The binder covers a surface of a DUF6318 domain-containing protein from Cellulosimicrobium where helices and strands meet, presenting aromatic and aliphatic side chains among polar and charged ones.

Target sequence: MERDDAEGAAAAAEYFLELYPYVMATGDTADWEAMSHSQCDTCSDFLEQARTISLRDDVFSGGTVAATVDEPGRYVRDEATGLQPLDLTFEQEPISIVDRDGAEVFSTSMESDTRRVEMGTLDGEWIVVTIGEIPS

Starting antibody Fv: VH: DVQLQESGPSLVKPSQTLSLTCSVTGDSITSDAWSWIRKFPGNRLEYMGYVFNDLAIFYNPSLKSRISITRDTSKNQYYLDLNSVTTEDTATYYCANYPLEYWGQGTLVTVSA VL: DIVLTQSPATLSVTPGNSVSLSCRASQSVSNKLHWYQQKSHESPRLLIKAATTLESGIPSRFSGSGSGTDFTLSINSVETEDFGMYFCQQSSSTPFTFGGGTKLEIK

Modelled complex:
Amino acid sequence: MERDDAEGAAAAAEYFLELYPYVMATGDTADWEAMSHSQCDTCSDFLEQARTISLRDDVFSGGTVAATVDEPGRYVRDEATGLQPLDLTFEQEPISIVDRDGAEVFSTSMESDTRRVEMGTLDGEWIVVTIGEIPS
Amino acid sequence: DVQLQESGPSLVKPSQTLSLTCSVTGDSITSDAWSWIRKFPGNRLEYMGYVFNDLAIFYNPSLKSRISITRDTSKNQYYLDLNSVTTEDTATYYCANYPLEYWGQGTLVTVSA
Amino acid sequence: DIVLTQSPATLSVTPGNSVSLSCRASQSVSNKLHWYQQKSHESPRLLIKAATTLESGIPSRFSGSGSGTDFTLSINSVETEDFGMYFCQQSSSTPFTFGGGTKLEIK
């Protein structure tokens, strides 16, 4: 693993979220599958959602994500689990989903929020183990 | 055809949490956003919020931090939790898809001591 | 919040006559205005989406018009099954909001 520190984990987490609009729009889930721990419920939901949208021929558009972990070096690996916790802030451009008949079935406005991401490693690569609310 | 069915208690005491389940049949809930709406006595409708996934959730500010909407794609269900209820939360509660095309039958929840 | 004002509050009509129901928004909602019917003890039923698009399965005697802030639902030759409540709803801005309703009743 080239970067096995908090900065490497942060870069991987940011990349994972920034893939969101691509995976949702195309149904190309390969990179998300490779970066998702089997116990990551949020990851599994994203994957299933992307596949379902693709199978129904819905059109997903927008949703560009800009994700950032401020000062990754301040986060310390959890000694008990070995996981690297990170607080990730994201901004997401509006999403639009349109069905095959041209009707809009979902849309959002610009979103901004923060999530706690726990990163682990598998075969020398960073993977996402959990995405959840910030503790406390 | 997509069908939605609300389930849960019809009577809740003040200060408790109102918990409702929407069961969806005829299609998967995974790719869609799902809504909760309530109708007060006097025919006033209030949009409560929606869930699309863990990153895209909306709660009406009028409900502040009292509301939680979650889903379980393995059961094809989504849920409403409304905590710290008062008699002003007495209403008929509906689940619906995000654009409000398909509605459940509605369930009357009375909040009373 | 975007306020939707429906008028009239009650509309009495003899079956066979035509009616128009008004919905006015406190700010522009573009075409993101939808119309619902609700009969006693039933769930709301979508009639018109995006101001003018008739929902599948809805009789062609229903039509919608307008954009921006001023919207109309028209029912040509009202039938007895049309009596009940009618609501407009906007999806331009969260929280989505509903009008106070128009009651369509037999004259």

All structures here are predictions, and each binding outcome is computed from them rather than measured. Binder residues carry HC (heavy chain) or LC (light chain), and unprefixed residues belong to the target. Numbering runs sequentially along each chain, not by an antibody scheme. Each trial modifies, and is compared with, the incumbent, meaning the best design so far.

Trial 1 makes HC S28W/Y50L/F52L/Y98H. HC S28 has no steady contact, the three aromatics all touch F106, and HC F52 in CDR-H2 also meets M24, Q49 and I97. Predicted binding is far weaker. No reliable pose emerges, so lost packing around F106 is only a plausible cause.

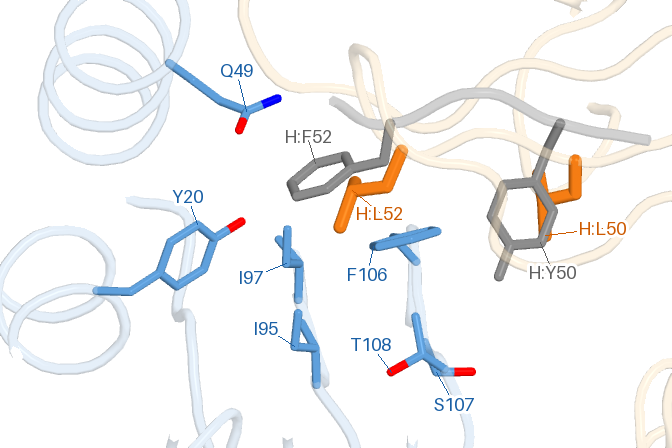
HC Y50L/F52L laid onto the incumbent's pose, with old side chains gray, new ones orange and target residues, including Q49, I97 and F106, blue. These views use one predicted model apiece and draw its polar contacts as dashes; the text counts only contacts that most of the models share.

Trial 2 tests HC N53W/Y98L. HC N53 hydrogen-bonds to Y20 and Q49, while HC Y98 in CDR-H3 touches V105 and F106 and bonds to the S107 backbone. The pair is predicted to destabilize the complex greatly, leaving its geometry uncertain. Tryptophan may be too large for the asparagine's site.

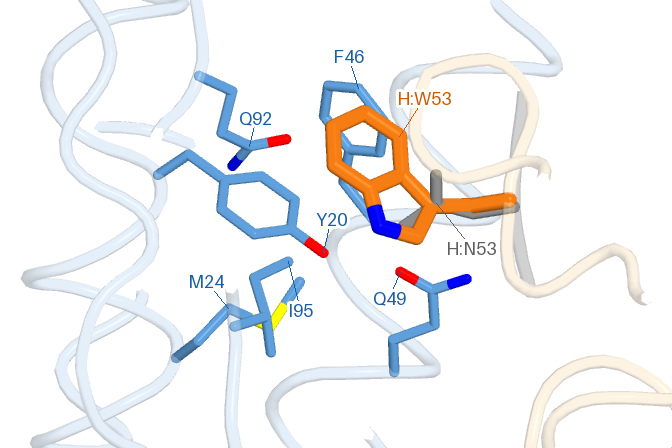
HC N53W with Y20, F46 and Q49.

In trial 3, HC S31H/Y98I replaces that tyrosine again, along with a CDR-H1 serine that touches T52 and hydrogen-bonds to R56. The variant is predicted to bind worse. HC H31 keeps both partners, but HC I98 retains only F106, and losing V105 and S107 may outweigh contacts gained elsewhere.

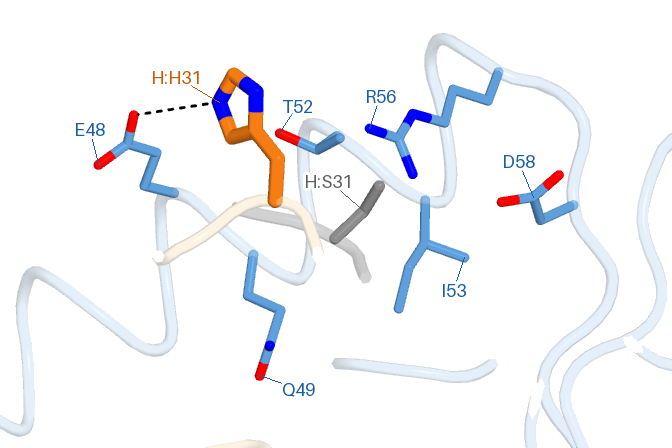
HC S31H with T52, I53 and R56.

Trial 4, HC S28R/D54G, changes the uninvolved serine and an aspartate that rests against T42 and hydrogen-bonds to it. The predicted effect is negative. HC R28 gains a salt bridge to E48, but glycine gives up T42, and the bridge from HC D32 to R56 disappears. The new charge pair apparently cannot repay the losses.

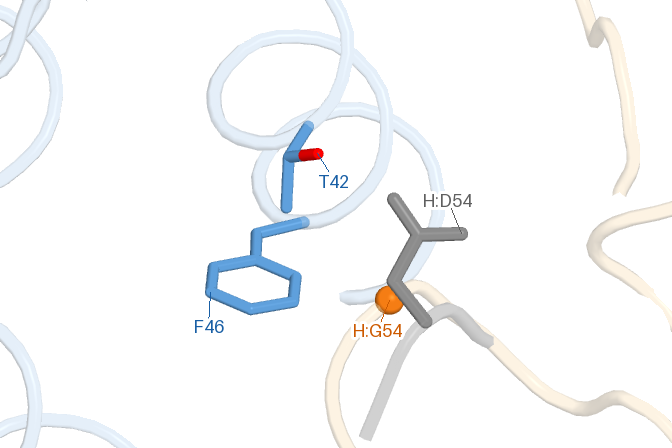
HC D54G with T42 and F46.

Trial 5 introduces HC T30K/Y50I/F52I/Y98W, altering a threonine that hydrogen-bonds to E48 and the three aromatics around F106. The modelled interaction gets much weaker, and the binder cannot be placed reliably. Branched isoleucines may be poor stand-ins for flat rings, though no single substitution is isolated.

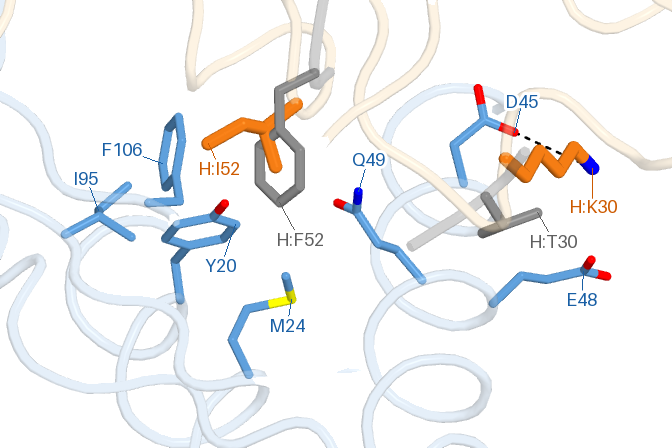
HC T30K/F52I with M24, E48, Q49 and F106.

Trial 6 makes HC T30R/Y50Q/L55P/Y98H. Besides the partners of E48 and F106, this changes HC L55, which lies against Y20, F46 and F90. The design is predicted to bind far worse and has no trustworthy pose. Proline could distort CDR-H2 while removing the leucine's hydrophobic packing.

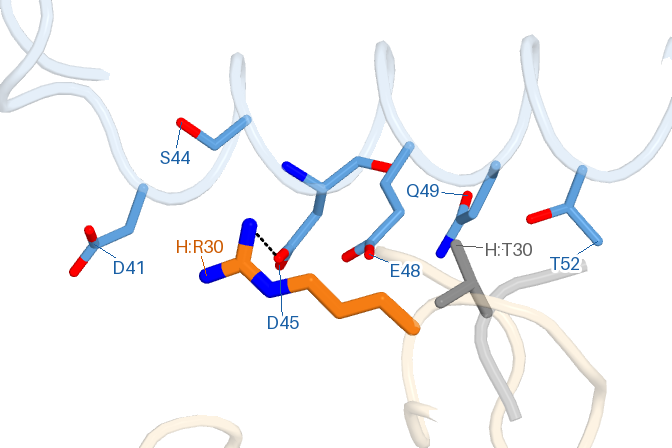
HC T30R with D41, D45 and E48.

In trial 7, HC S31R/Y50R/F52L/L55T replaces residues touching R56, F106 and the aromatic group of Y20, F46 and F90. The predicted effect is strongly negative. Without a dependable pose, reduced hydrophobic packing and repulsion from R56 remain conjectures.

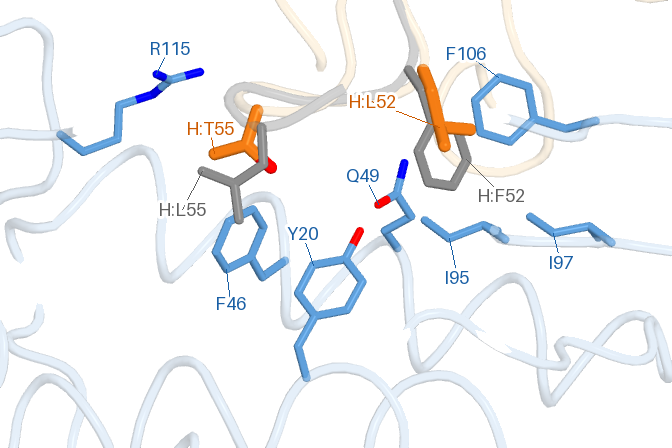
HC F52L/L55T laid onto the incumbent's pose, with Y20, F46 and F106.

Trial 8 tests HC D27I/S28T/N53G/Y98S. The first two positions lack steady contacts, the asparagine bonds to Y20 and Q49, and the tyrosine spans V105 to S107. Predicted binding is weaker. HC T28 gains a hydrogen bond to E48, but HC G53 only grazes Q49 and HC S98 keeps just F106. The lost hydrogen bonds probably contribute.

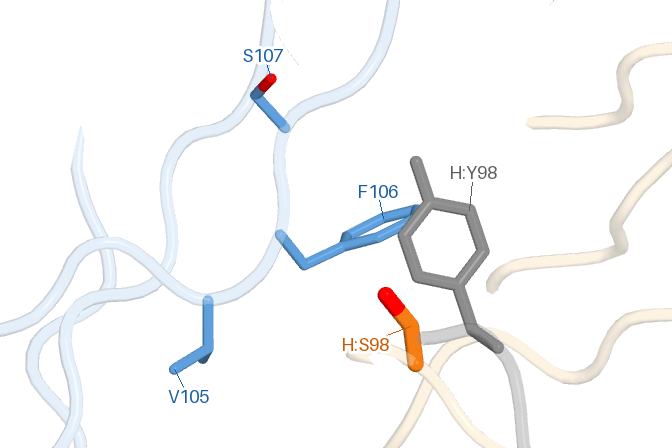
HC Y98S with V105, F106 and S107.

Trial 9, HC A33K/F52R/D54N/P99L, changes two residues touching F106, the aspartate at T42 and a proline that brushes V105. These substitutions are predicted to destabilize the complex severely. No clear arrangement results, but burying two positive charges beside F106 would probably be costly.

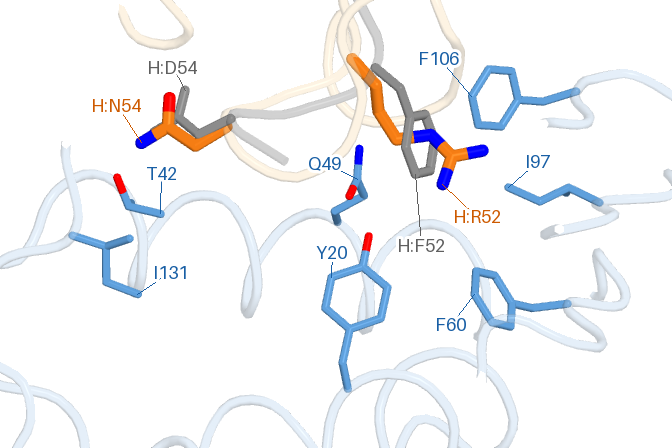
HC F52R/D54N laid onto the incumbent's pose, with T42, I97 and F106.

Trial 10 introduces HC S28P/F52M/N53V/L55I, whose last three positions together contact Y20, M24, F46, Q49 and neighbouring strands. The modelled interaction gets far weaker, with no settled pose. All three CDR-H2 replacements are hydrophobic, suggesting that shape and hydrogen bonding matter too, although the proline could also be responsible.

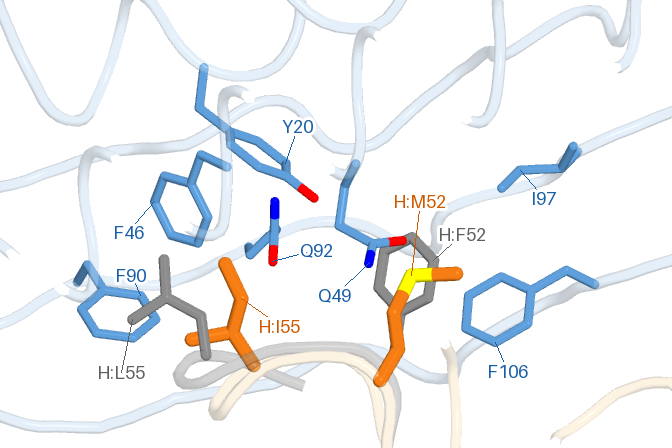
HC F52M/L55I with Y20, F46, F90 and F106.

Trial 11 makes HC D27R/S31L/D54A/L55H. HC D27 has no steady partner, and the others touch R56, T42 and the aromatic group, respectively. This variant is predicted to bind worse. HC L31 packs more widely and HC H55 bonds to R115, but HC R27 sits near the like-charged R56. That repulsion, or the loss of Y20 contact at HC positions 53 and 55, may explain the decline.

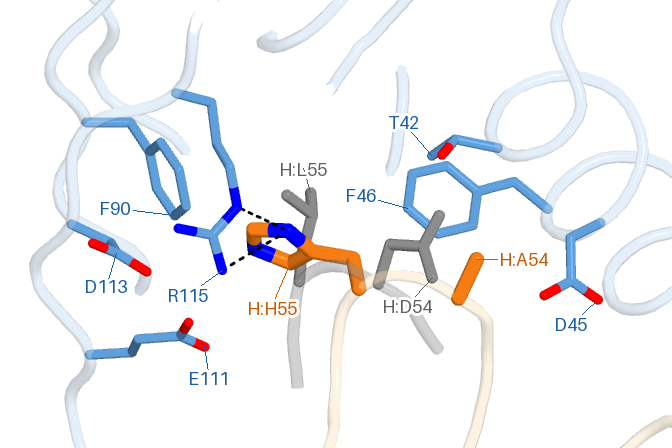
HC D54A/L55H with T42, F46, F90 and R115.

In trial 12, HC F52L/L55P alters the ring lying against M24, I97 and F106 and the leucine against Y20, F46 and F90. Predicted binding is much weaker, and the pose is unresolved. These two substitutions suffice for a large loss, implying that at least one position anchors the interface.

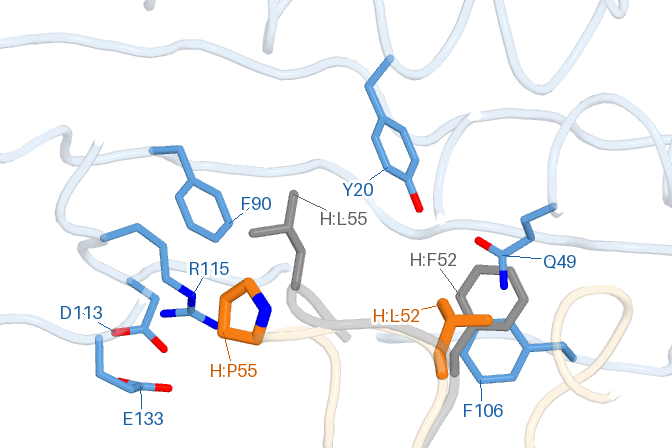
HC F52L/L55P laid onto the incumbent's pose, with Y20, F90 and F106.

Trial 13 tests HC T30L/Y98R, replacing the threonine at E48 and Q49 and the tyrosine along V105 to S107. The pair is predicted to stabilize the complex and becomes part of the incumbent. HC L30 lies along D45, E48 and Q49, while HC R98 touches V105 and forms a salt bridge with D58, despite nearby R56. Either the broader helix packing or the charge pair could supply the gain.

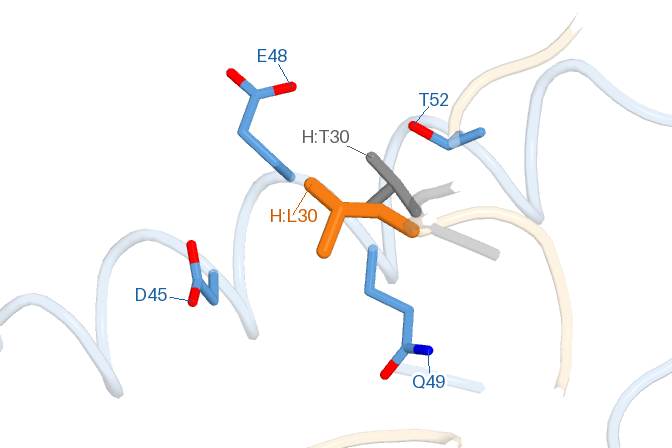
HC T30L with D45, E48, Q49 and T52.

Trial 14 introduces HC D54L/A56N. The aspartate bonds to T42 but sits close to the similarly charged D45, and the alanine has no steady contact. The modelled interaction gets stronger, and both substitutions are carried forward. In a shifted pose, HC L54 meets W32, F46 and I131 and keeps its backbone bond to R115. HC N56 hydrogen-bonds to Y20, Q92 and E111. Relieved repulsion, hydrophobic burial and the new polar contacts may all help.

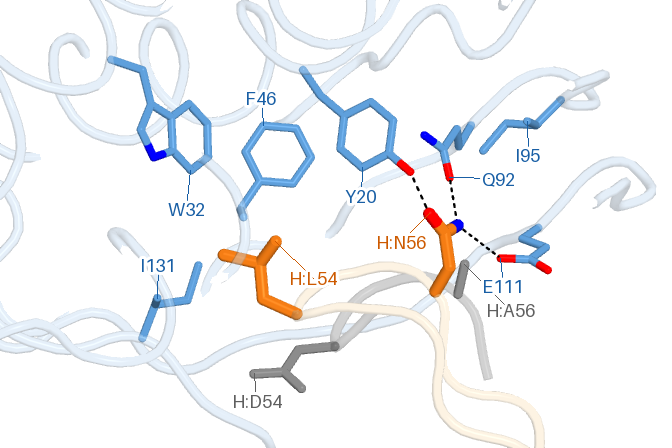
HC D54L/A56N with Y20, W32, F46, Q92 and I131.

Trial 15, HC L30R/F52Y, changes a leucine now touching only D45 and the phenylalanine against M24, Q49, I97 and F106. Predicted binding is essentially unchanged, so the incumbent stays. The pose shifts, and HC R30 forms salt bridges with D41 and D45, while HC Y52 keeps the ring's partners except I97. HC L54 also loses W32, so gains and losses may cancel.

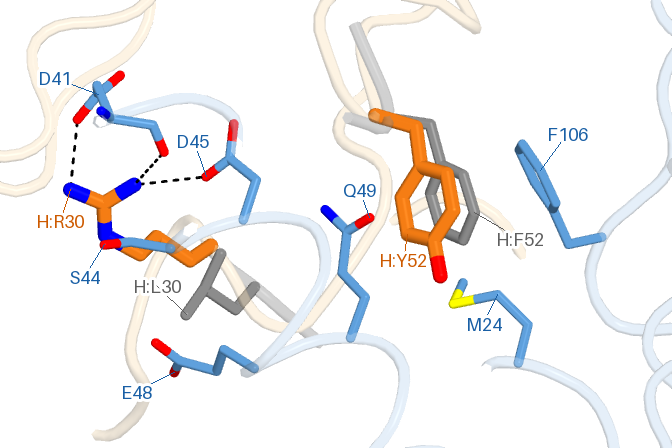
HC L30R/F52Y with M24, D41, D45 and F106.

Trial 16 makes HC S31A/L54I/R98F/P99N. In the incumbent, the serine's backbone bonds to R56, the leucine touches W32, F46 and I131, the arginine now contacts F106 and S107, and the proline has no steady partner. The predicted effect is positive, and all four are kept. HC A31 rests against R56, HC I54 trades W32 for T42 and G132, HC F98 meets F106, and HC N99 bonds to the E104 backbone. HC D27 also gains a salt bridge to R56. Better packing and added polar contacts plausibly share the credit.

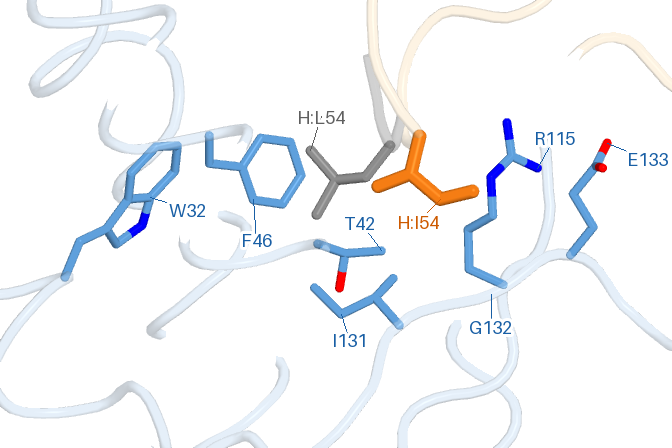
HC L54I with W32, T42, F46, I131 and G132.

The best design is that of trial 16, which carries HC T30L/S31A/D54I/A56N/Y98F/P99N and an unchanged LC. It is predicted to bind far better than the starting Fv, and its interface is modelled with confidence.

Final sequence: VH: DVQLQESGPSLVKPSQTLSLTCSVTGDSILADAWSWIRKFPGNRLEYMGYVFNILNIFYNPSLKSRISITRDTSKNQYYLDLNSVTTEDTATYYCANFNLEYWGQGTLVTVSA VL: DIVLTQSPATLSVTPGNSVSLSCRASQSVSNKLHWYQQKSHESPRLLIKAATTLESGIPSRFSGSGSGTDFTLSINSVETEDFGMYFCQQSSSTPFTFGGGTKLEIK

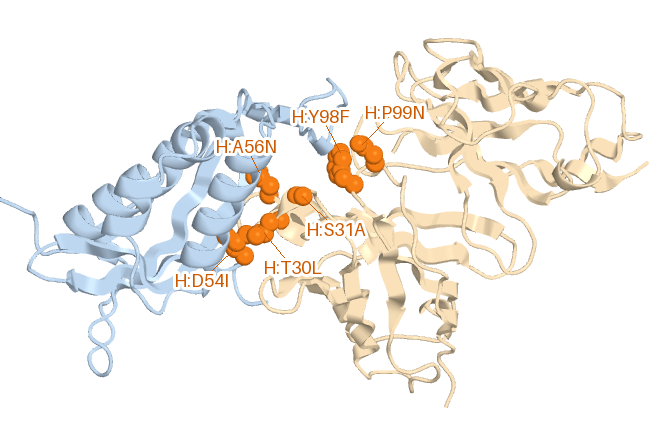
The whole final complex, with the target pale blue, the binder pale orange and side chains that differ from the start as orange spheres.

For this target, the predictions favor an interface carried by CDR-H2. They point to an aromatic ring at HC 52 against M24 and F106, asparagine at HC 53 for Y20 and Q49, and leucine at HC 55 against Y20, F46 and F90. A bulky aliphatic residue at HC 54 suits F46 and I131, and asparagine at HC 56 adds hydrogen bonds to Y20 and Q92. Around this core, the favored design surrounds F106 with HC A33, Y50 and F98, lays HC L30 along the helix, meets R56 with HC D27 and A31, and reaches the E104 backbone with HC N99.

The predictions disfavor combinations that remove the ring at HC 50 or 52, replace HC N53 or L55, shrink HC 54, or put a positive charge at HC 27. Extra salt bridges to the acidic helix bring no net predicted gain in the variants tried. Because every trial changes several residues at once, these preferences for individual positions remain inferences.